# Supplementary Note: Sequential Changes to an Antibody Fv against Dihydrodipicolinate Reductase

The target is dihydrodipicolinate reductase from Rhodobacterales, an enzyme named for its role in bacterial lysine synthesis; the sequence used may be a single domain of it. The binder is an antibody Fv, a heavy-chain variable domain paired with a light-chain one. None of the antibodies described here has been made or tested: the structures and the effects on binding are all computed.

Target sequence: MCPKTNRFPPTVNAMSVPMALVLVMSLATPCWAQGTQNIRTRDEFLALVEGARLSTLGMVMRIRGDGSITGRAFGTPLRGTWDWSDTYFCSALRFGGRNHARNCQTVMVISHTLRMTEDEGRGLFTDFWLRR

Starting design: VH: EVQLVQSGGDLVQPGGSLRLSCAVSGFTVSNYFMTWVRQAPGRGLEWVSLIGPKDFKLYADSVKGRFTISRDNSKNTLYLQMNSLRVEDTAVYYCARLPGPVADEAKRDYWGQGTLVTVSS VL: DIQMTQSPSALSASVGDRVTITCQASQDIDDFLNWYQQKPGKAPKLLIYDASNLATGVPSRFSGGGSGTDFTFTISSLQPEDIATYYCHQLFDSKFTFGQGTKVELK

This is the structural model for those sequences.
Amino acid sequence: MCPKTNRFPPTVNAMSVPMALVLVMSLATPCWAQGTQNIRTRDEFLALVEGARLSTLGMVMRIRGDGSITGRAFGTPLRGTWDWSDTYFCSALRFGGRNHARNCQTVMVISHTLRMTEDEGRGLFTDFWLRR
Amino acid sequence: EVQLVQSGGDLVQPGGSLRLSCAVSGFTVSNYFMTWVRQAPGRGLEWVSLIGPKDFKLYADSVKGRFTISRDNSKNTLYLQMNSLRVEDTAVYYCARLPGPVADEAKRDYWGQGTLVTVSS
Amino acid sequence: DIQMTQSPSALSASVGDRVTITCQASQDIDDFLNWYQQKPGKAPKLLIYDASNLATGVPSRFSGGGSGTDFTFTISSLQPEDIATYYCHQLFDSKFTFGQGTKVELK
């Protein structure tokens, strides 16, 4: 039984304006009822990602307990650093000759998918498959 | 129901321009990687361009500098602007949504019906 | 550029036959490879993603395997509705190259 976690429905829709209303979801079933979990501590996060490959189209990365990130993005090496601050995953990445500045993100698990939402949950999200 | 409805195909002369449209219903286009794939008559599939969340864009070398992928989020529509067209750009053009790791969604792609672009003098 | 070479380019088989198509990448692409089916006059349809996973709604007679440079696609028991052209498609780098296709026909 979903407890109406409509306080923060999936922020999947980048058209922010109307989507505030989606708390609604609509009526139905927020994915929350089916293995959805907010990750709020560093230890919870590492238990989930350490040893796993996080992938999305054209990118794969590994997040390690020493604060490093390694991987590939569109055929080039990806490197980065991360730390956990408050309830957020904060990372800075470099790939393709470009620096992607530190951004703090909320982290949610939906089934086997890791959702990271930028700007402390107010920005756009990216879903990563977790592969072992 | 998901639908991708394409329009804008035509016959043009070399050097001309066209804009292809792909009107989407059933999902929000800005949340997914969307792509254009073309197929010359009697030939295989060729990837053309891709746009992802936050307007990340990629182009095949054969069209880079001449084609521009874009979308209009208020109309939920994907576009391909094709400039400086060449005879070898003649093909059926398909728009599609690539599968992605969006939780709780079916792991499948969705394709438009295709639209023919003919570049001939 | 990553070249994707399919074999064979065409084959004929009878209903019930096991059909195997291979795809070879010119460099390691990990498991970033999809398989598509295209029937004449229709758009392509995804069958297998990430080398070995069935897309939603795809019958279990279809399967995929391999990683790195050598990939296989198998139809365990060919059905009449499986007559189509099949393509592999790499998503490892920004070129997203397709194989040249394999046309499957009934004998």

Residues are numbered sequentially along each chain, not by an antibody scheme. In the starting model, heavy-chain F33 and L98 and light-chain L91 and F96 gather around target L57. Heavy-chain F56 and L58 lie against target F74. In CDR-H3, P101 rests on target D127, F128 and W129 and makes a backbone hydrogen bond to T113, while A103 sits against I110. Charge pairs surround this greasy center: heavy-chain K54 with target E118, light-chain D30 with R53, and light-chain D31 and D50 with R131. Light-chain F32 covers target V60, and light-chain F92 lies on R72.

Each step below alters the parent sequence, meaning the best design so far.

## 1. Heavy-chain L58Y + A103D, light-chain D30N

Heavy-chain L58Y (CDR-H2) and A103D (CDR-H3) are combined with light-chain D30N (CDR-L1). The trio is predicted to diminish binding, so the parent sequence stays as it was. Y58 keeps the contact with target F74, but D103 leaves I110 and only grazes S111 and T113, and N30 no longer holds R53. Heavy-chain F56 also turns from F74 to H100, while light-chain F32 gains G58. A likely reason is the lost charge pair with R53, since asparagine is neutral, but the step cannot apportion blame.

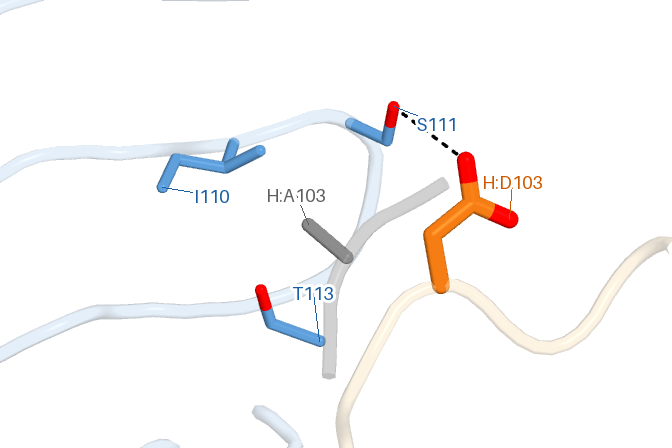
Close-up of heavy-chain A103D near target I110, S111 and T113, with the old side chain in gray, the new one in orange and the target's residues in blue. Dashes in these pictures mark polar contacts in a single prediction; the text counts only contacts that most of the models share.

## 2. Heavy-chain G100T

G100T adds a small polar side chain in CDR-H3. It is predicted to be tolerated, with binding about level, and the parent sequence is kept. G100 lightly touches target W129; T100 loses that touch as the whole antibody shifts in the model. Other contacts appear: heavy-chain V102 meets F125, the backbone of A103 hydrogen-bonds to D127, and light-chain N53 reaches W129. These gains may offset what the shift costs.

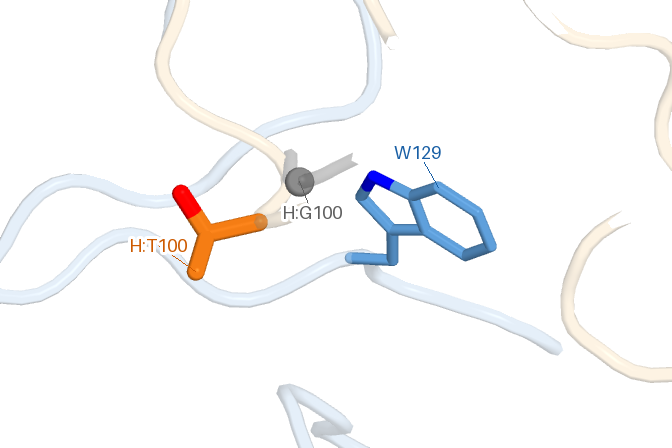
Close-up of heavy-chain G100T near target W129.

## 3. Heavy-chain A103D

This step tests A103D alone in CDR-H3. The change is computed to be unfavorable and is not carried forward. A103 lies against target I110, whereas D103 has no lasting contact with the target at all. An acidic side chain is probably a poor partner for greasy I110. Because nothing else changes, the predicted loss belongs to A103D itself, which suggests that it contributed to the weaker result in step 1.

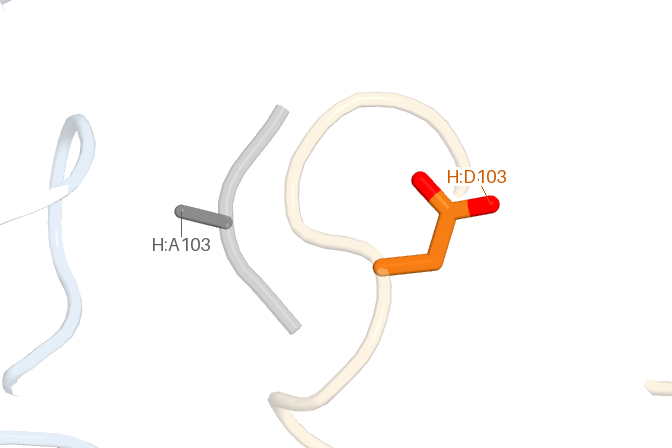
Close-up of heavy-chain A103D, with the old binder laid onto the new pose and no target residue near enough to be drawn.

## 4. Heavy-chain K107F

K107F replaces a charged residue near the end of CDR-H3 with an aromatic one. Binding is predicted to be essentially unchanged, and the parent sequence remains. K107 only brushes target W129, while F107 lies firmly against it. Two aromatic residues are natural neighbors, yet the added contact brings no predicted benefit, and the contacts do not show why.

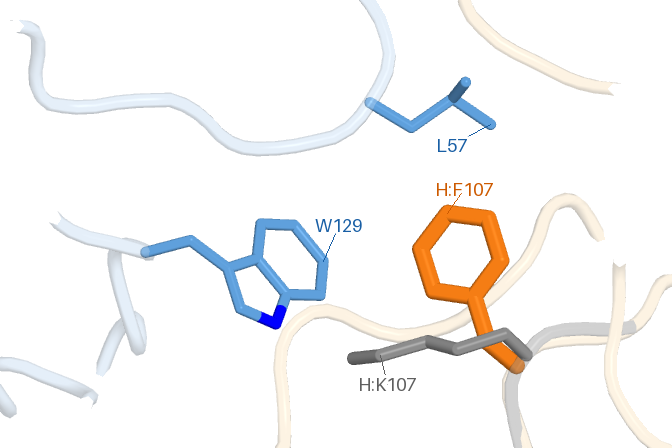
Close-up of heavy-chain K107F near target L57 and W129, with the old binder laid onto the new pose.

## 5. Heavy-chain L50Y + G100A + P101N

L50Y in CDR-H2 joins G100A and P101N in CDR-H3. Together they are predicted to be severely damaging, and none is kept. In the parent sequence, L50 and G100 make only light contact, with target L57 and W129 respectively, but P101 rests on D127, F128 and W129 and hydrogen-bonds to T113 through its backbone. The model finds no dependable placement for the variant, so its new contacts cannot be read. Swapping proline for polar asparagine at the busiest of these positions is a plausible cause, though not an isolated one.

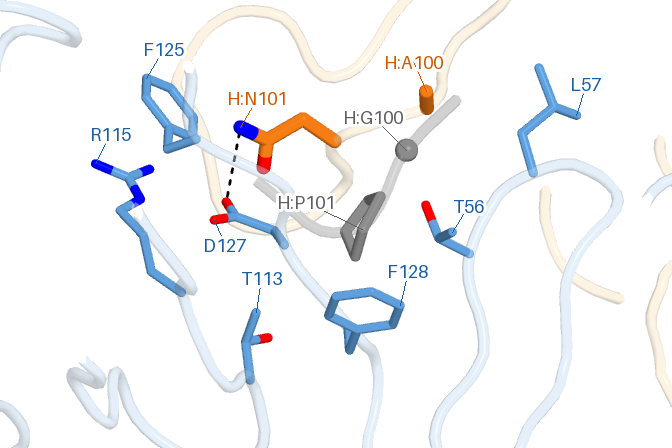
Close-up of heavy-chain G100A and P101N near target T56, L57, T113, R115, F125, D127 and F128.

## 6. Heavy-chain F56Y + A103S, light-chain D93E

Heavy-chain F56Y (CDR-H2) and A103S (CDR-H3) come with light-chain D93E (CDR-L3). The set is expected to be a far weaker binder, and the parent sequence stands. Before the changes, F56 covers target F74, A103 sits on I110, and D93 skims F74 and G75. Afterwards the modelled position is too uncertain to interpret. Added polarity at two greasy contacts may contribute, but the three effects cannot be separated.

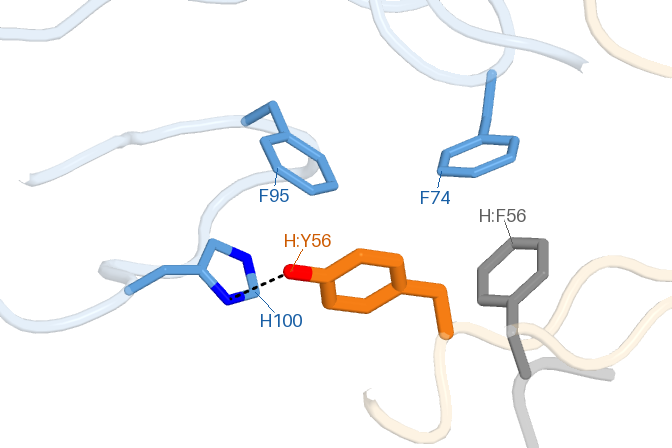
Close-up of heavy-chain F56Y near target F74, F95 and H100.

## 7. Heavy-chain A103V + D104V, light-chain F92D

Two neighboring CDR-H3 residues become valine, A103V and D104V, while F92D alters CDR-L3. The modelled interaction gets much weaker, and all three changes are dropped. A103 had rested on target I110, D104 had lightly met I110 and S111, and light-chain F92 had covered R72. No trustworthy arrangement replaces them. The extra bulk beside I110 may be hard to fit, although either of the other changes could be responsible.

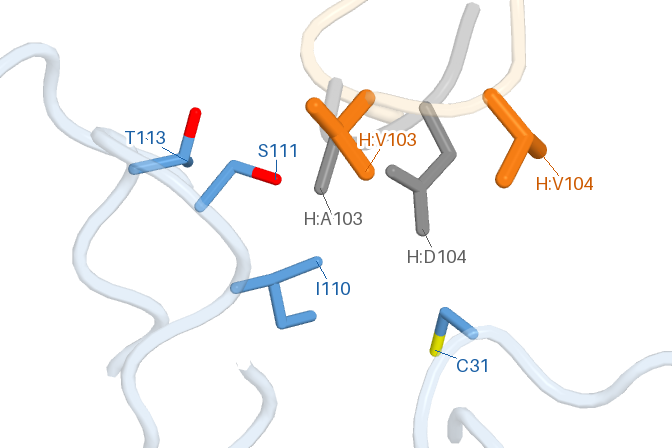
Close-up of heavy-chain A103V and D104V near target C31, I110, S111 and T113, with the variant laid onto the earlier design's pose.

## 8. Heavy-chain N31H + K107L, light-chain F92N

Heavy-chain N31H (CDR-H1) and K107L (CDR-H3) are paired with light-chain F92N (CDR-L3). The combination is predicted to be neutral, and the parent sequence is retained. Residue 31 is clear of the target both before and after. L107 settles against target W129, which K107 had only brushed. N92 gives up phenylalanine's contact with R72 for a hydrogen bond to the same residue, and its backbone pairs with that of G75. Heavy-chain A103 also gains a backbone hydrogen bond to D127. Polar asparagine can plausibly satisfy R72 in its own way.

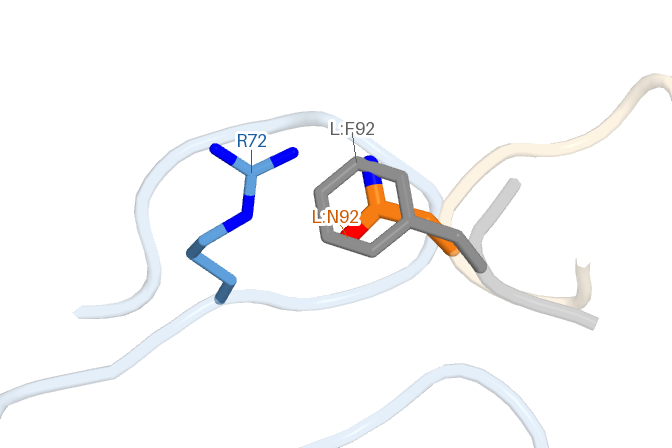
Close-up of light-chain F92N near target R72.

## 9. Heavy-chain T28L + G100M + P101F

T28L lies in CDR-H1, and G100M and P101F in CDR-H3. This trio is expected to be a weaker binder and is not adopted. Residue 28 never meets the target, and M100 loses the faint touch on W129. The larger change is at 101: proline's broad contact and its backbone hydrogen bond to T113 give way to a glancing approach to D127 and W129. Phenylalanine is probably too bulky for the space proline fills, though G100M may share in the loss.

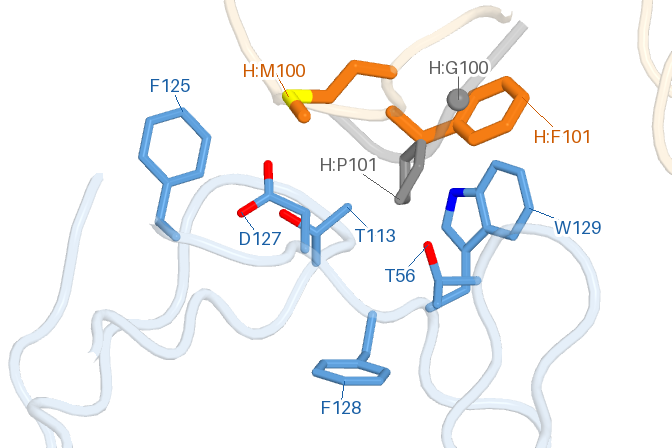
Close-up of heavy-chain G100M and P101F near target T56, T113, F125, D127, F128 and W129.

## 10. Light-chain D93S

D93S shortens a CDR-L3 side chain and removes its negative charge. It is predicted to boost binding, and S93 enters the parent sequence. Both residues only skim target F74 and G75, so the direct contact hardly changes. Elsewhere, the backbone of heavy-chain A103 now hydrogen-bonds to D127, and light-chain F32 reaches G58. A neutral residue may simply sit more easily beside greasy F74.

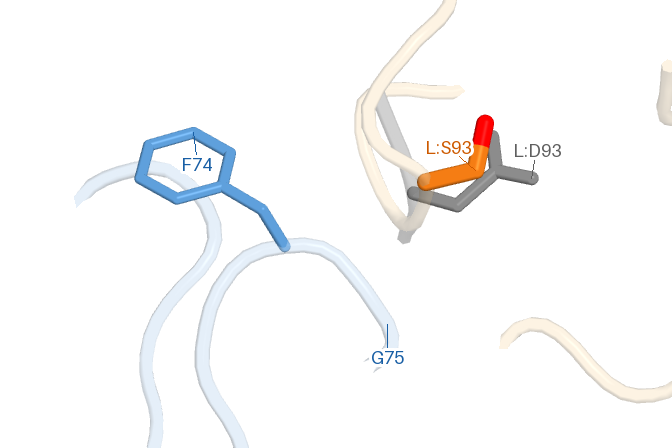
Close-up of light-chain D93S near target F74 and G75.

## 11. Heavy-chain K57I + V102N + K107P

K57I in CDR-H2 is joined by V102N and K107P in CDR-H3, on top of light-chain S93. The modelled interaction gets stronger, and all three changes are carried forward. Residue 57 stays off the target. N102 keeps V102's light contact with R115 and D127 and adds T113, where a polar side chain seems at home. P107 holds the place against W129 that K107 has in this parent sequence. Light-chain F96 gains L57, while light-chain D50 loses its charge pair with R131. Which change matters most is unresolved.

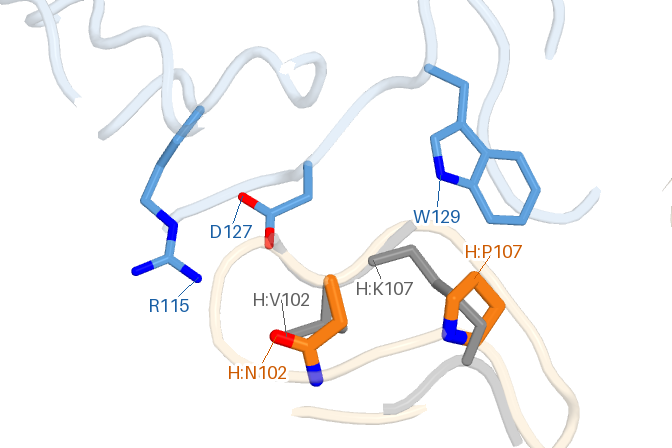
Close-up of heavy-chain V102N and K107P near target R115, D127 and W129.

## 12. Heavy-chain F33Y

F33Y adds a hydroxyl to an aromatic residue in CDR-H1. The change is predicted to make no real difference, so F33 stays in the parent sequence. Phenylalanine and tyrosine both lie against target L57 and F74, which fits the level result: the aromatic ring is shared.

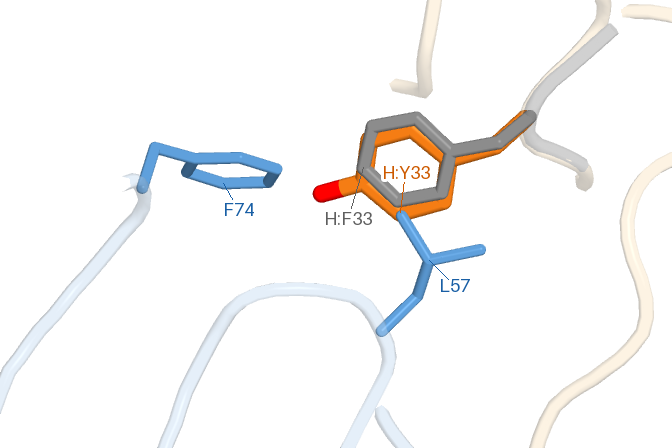
Close-up of heavy-chain F33Y near target L57 and F74.

## 13. Heavy-chain F33Y + P99L + G100T

F33Y returns, now with P99L and G100T in CDR-H3. The trio is computed to be favorable, and all three changes join the parent sequence. Y33 keeps L57 and F74. L99 moves from proline's light touch on L57 to a fuller contact with W129, and T100 now lies against L57. Heavy-chain P53 gains L124, while P107 leaves W129 and light-chain F96 leaves L57. Since F33Y alone is neutral, the gain probably involves P99L, G100T or their combination; leucine's greasy side chain suits W129.

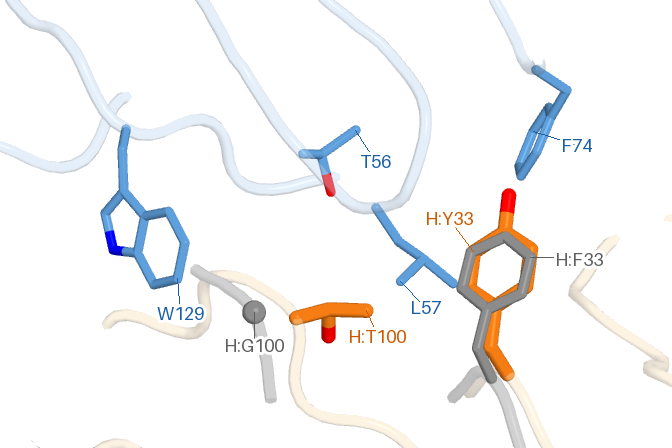
Close-up of heavy-chain F33Y and G100T near target T56, L57, F74 and W129.

## 14. Heavy-chain P53I + L98A, light-chain F96D

Heavy-chain P53I (CDR-H2) and L98A (CDR-H3) are combined with light-chain F96D (CDR-L3). They are predicted to be severely damaging, and the parent sequence is unchanged. I53 loses target L124, A98 barely reaches L57, and D96 abandons F74. The antibody shifts, also costing heavy-chain L58 its contact with F74 and light-chain F92 and S94 their backbone pairings with G75 and F74. Loss of greasy surface is the likely theme, without a single culprit.

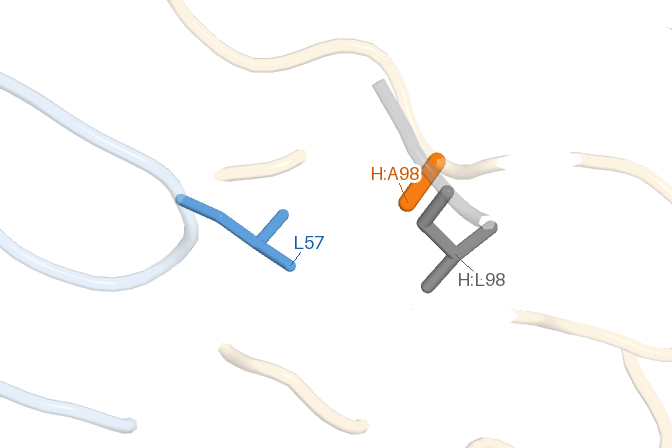
Close-up of heavy-chain L98A near target L57.

## 15. Heavy-chain L99F + P101A, light-chain F32W

L99F and P101A alter CDR-H3, and F32W alters CDR-L1. The set is expected to be a much weaker binder and is rejected. Yet F99 still meets W129, W32 keeps G58, M59 and V60, and A101 loses only T56 among P101's partners. T100 even gains hydrogen bonds to T56 and to the backbone of L57, while heavy-chain P53 loses L124. These contacts do not explain so large a predicted drop.

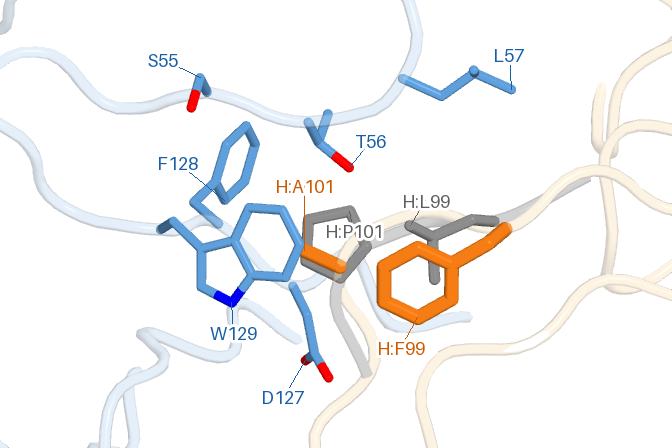
Close-up of heavy-chain L99F and P101A near target S55, T56, L57, D127, F128 and W129.

## The final design

The best design is the parent sequence left by step 13. It carries heavy-chain F33Y, K57I, P99L, G100T, V102N and K107P, and light-chain D93S. It is expected to be a far stronger binder than the starting design.

Final design: VH: EVQLVQSGGDLVQPGGSLRLSCAVSGFTVSNYYMTWVRQAPGRGLEWVSLIGPKDFILYADSVKGRFTISRDNSKNTLYLQMNSLRVEDTAVYYCARLLTPNADEAPRDYWGQGTLVTVSS VL: DIQMTQSPSALSASVGDRVTITCQASQDIDDFLNWYQQKPGKAPKLLIYDASNLATGVPSRFSGGGSGTDFTFTISSLQPEDIATYYCHQLFSSKFTFGQGTKVELK

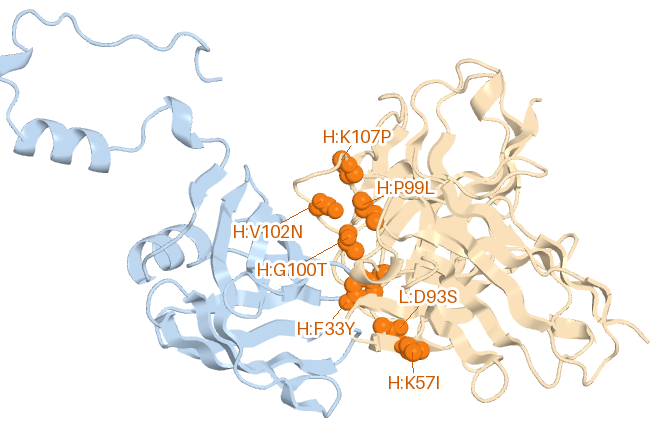
The whole final complex, with the target in pale blue, the binder in pale orange and the side chains that differ from the start as orange spheres.

## What this target wants from a binder

The predictions favor a greasy core ringed by charge pairs. Around target L57 and F74, the final model uses heavy-chain Y33, F56, L58 and L98 and light-chain L91 and F96. Position 33 accepts phenylalanine or tyrosine; L98A and F96D appear only in a failed combination, so keeping leucine and phenylalanine there is the cautious choice.

In CDR-H3, heavy-chain P101 is best left alone: asparagine, phenylalanine and alanine all occur in weaker predicted sets, though never singly. Position 103 wants a small, uncharged residue, and alanine is the safest. Aspartate there is unfavorable by itself, while serine and valine are tried only in failed combinations. Near W129, leucine at 99 belongs to a favorable set, and position 107 is permissive.

At the rim, the model pairs heavy-chain K54 with E118, heavy-chain D104 with R115, and light-chain D30 and D31 with R53, D31 also reaching R131. Keeping these charges is sensible, although no step tests one alone. Beside R72, light-chain F92 can apparently give way to asparagine; aspartate appears only in a failed set. At light-chain 93, serine is predicted to improve on aspartate. Above all, the predictions advise against acidic groups facing the greasy center and against disturbing P101.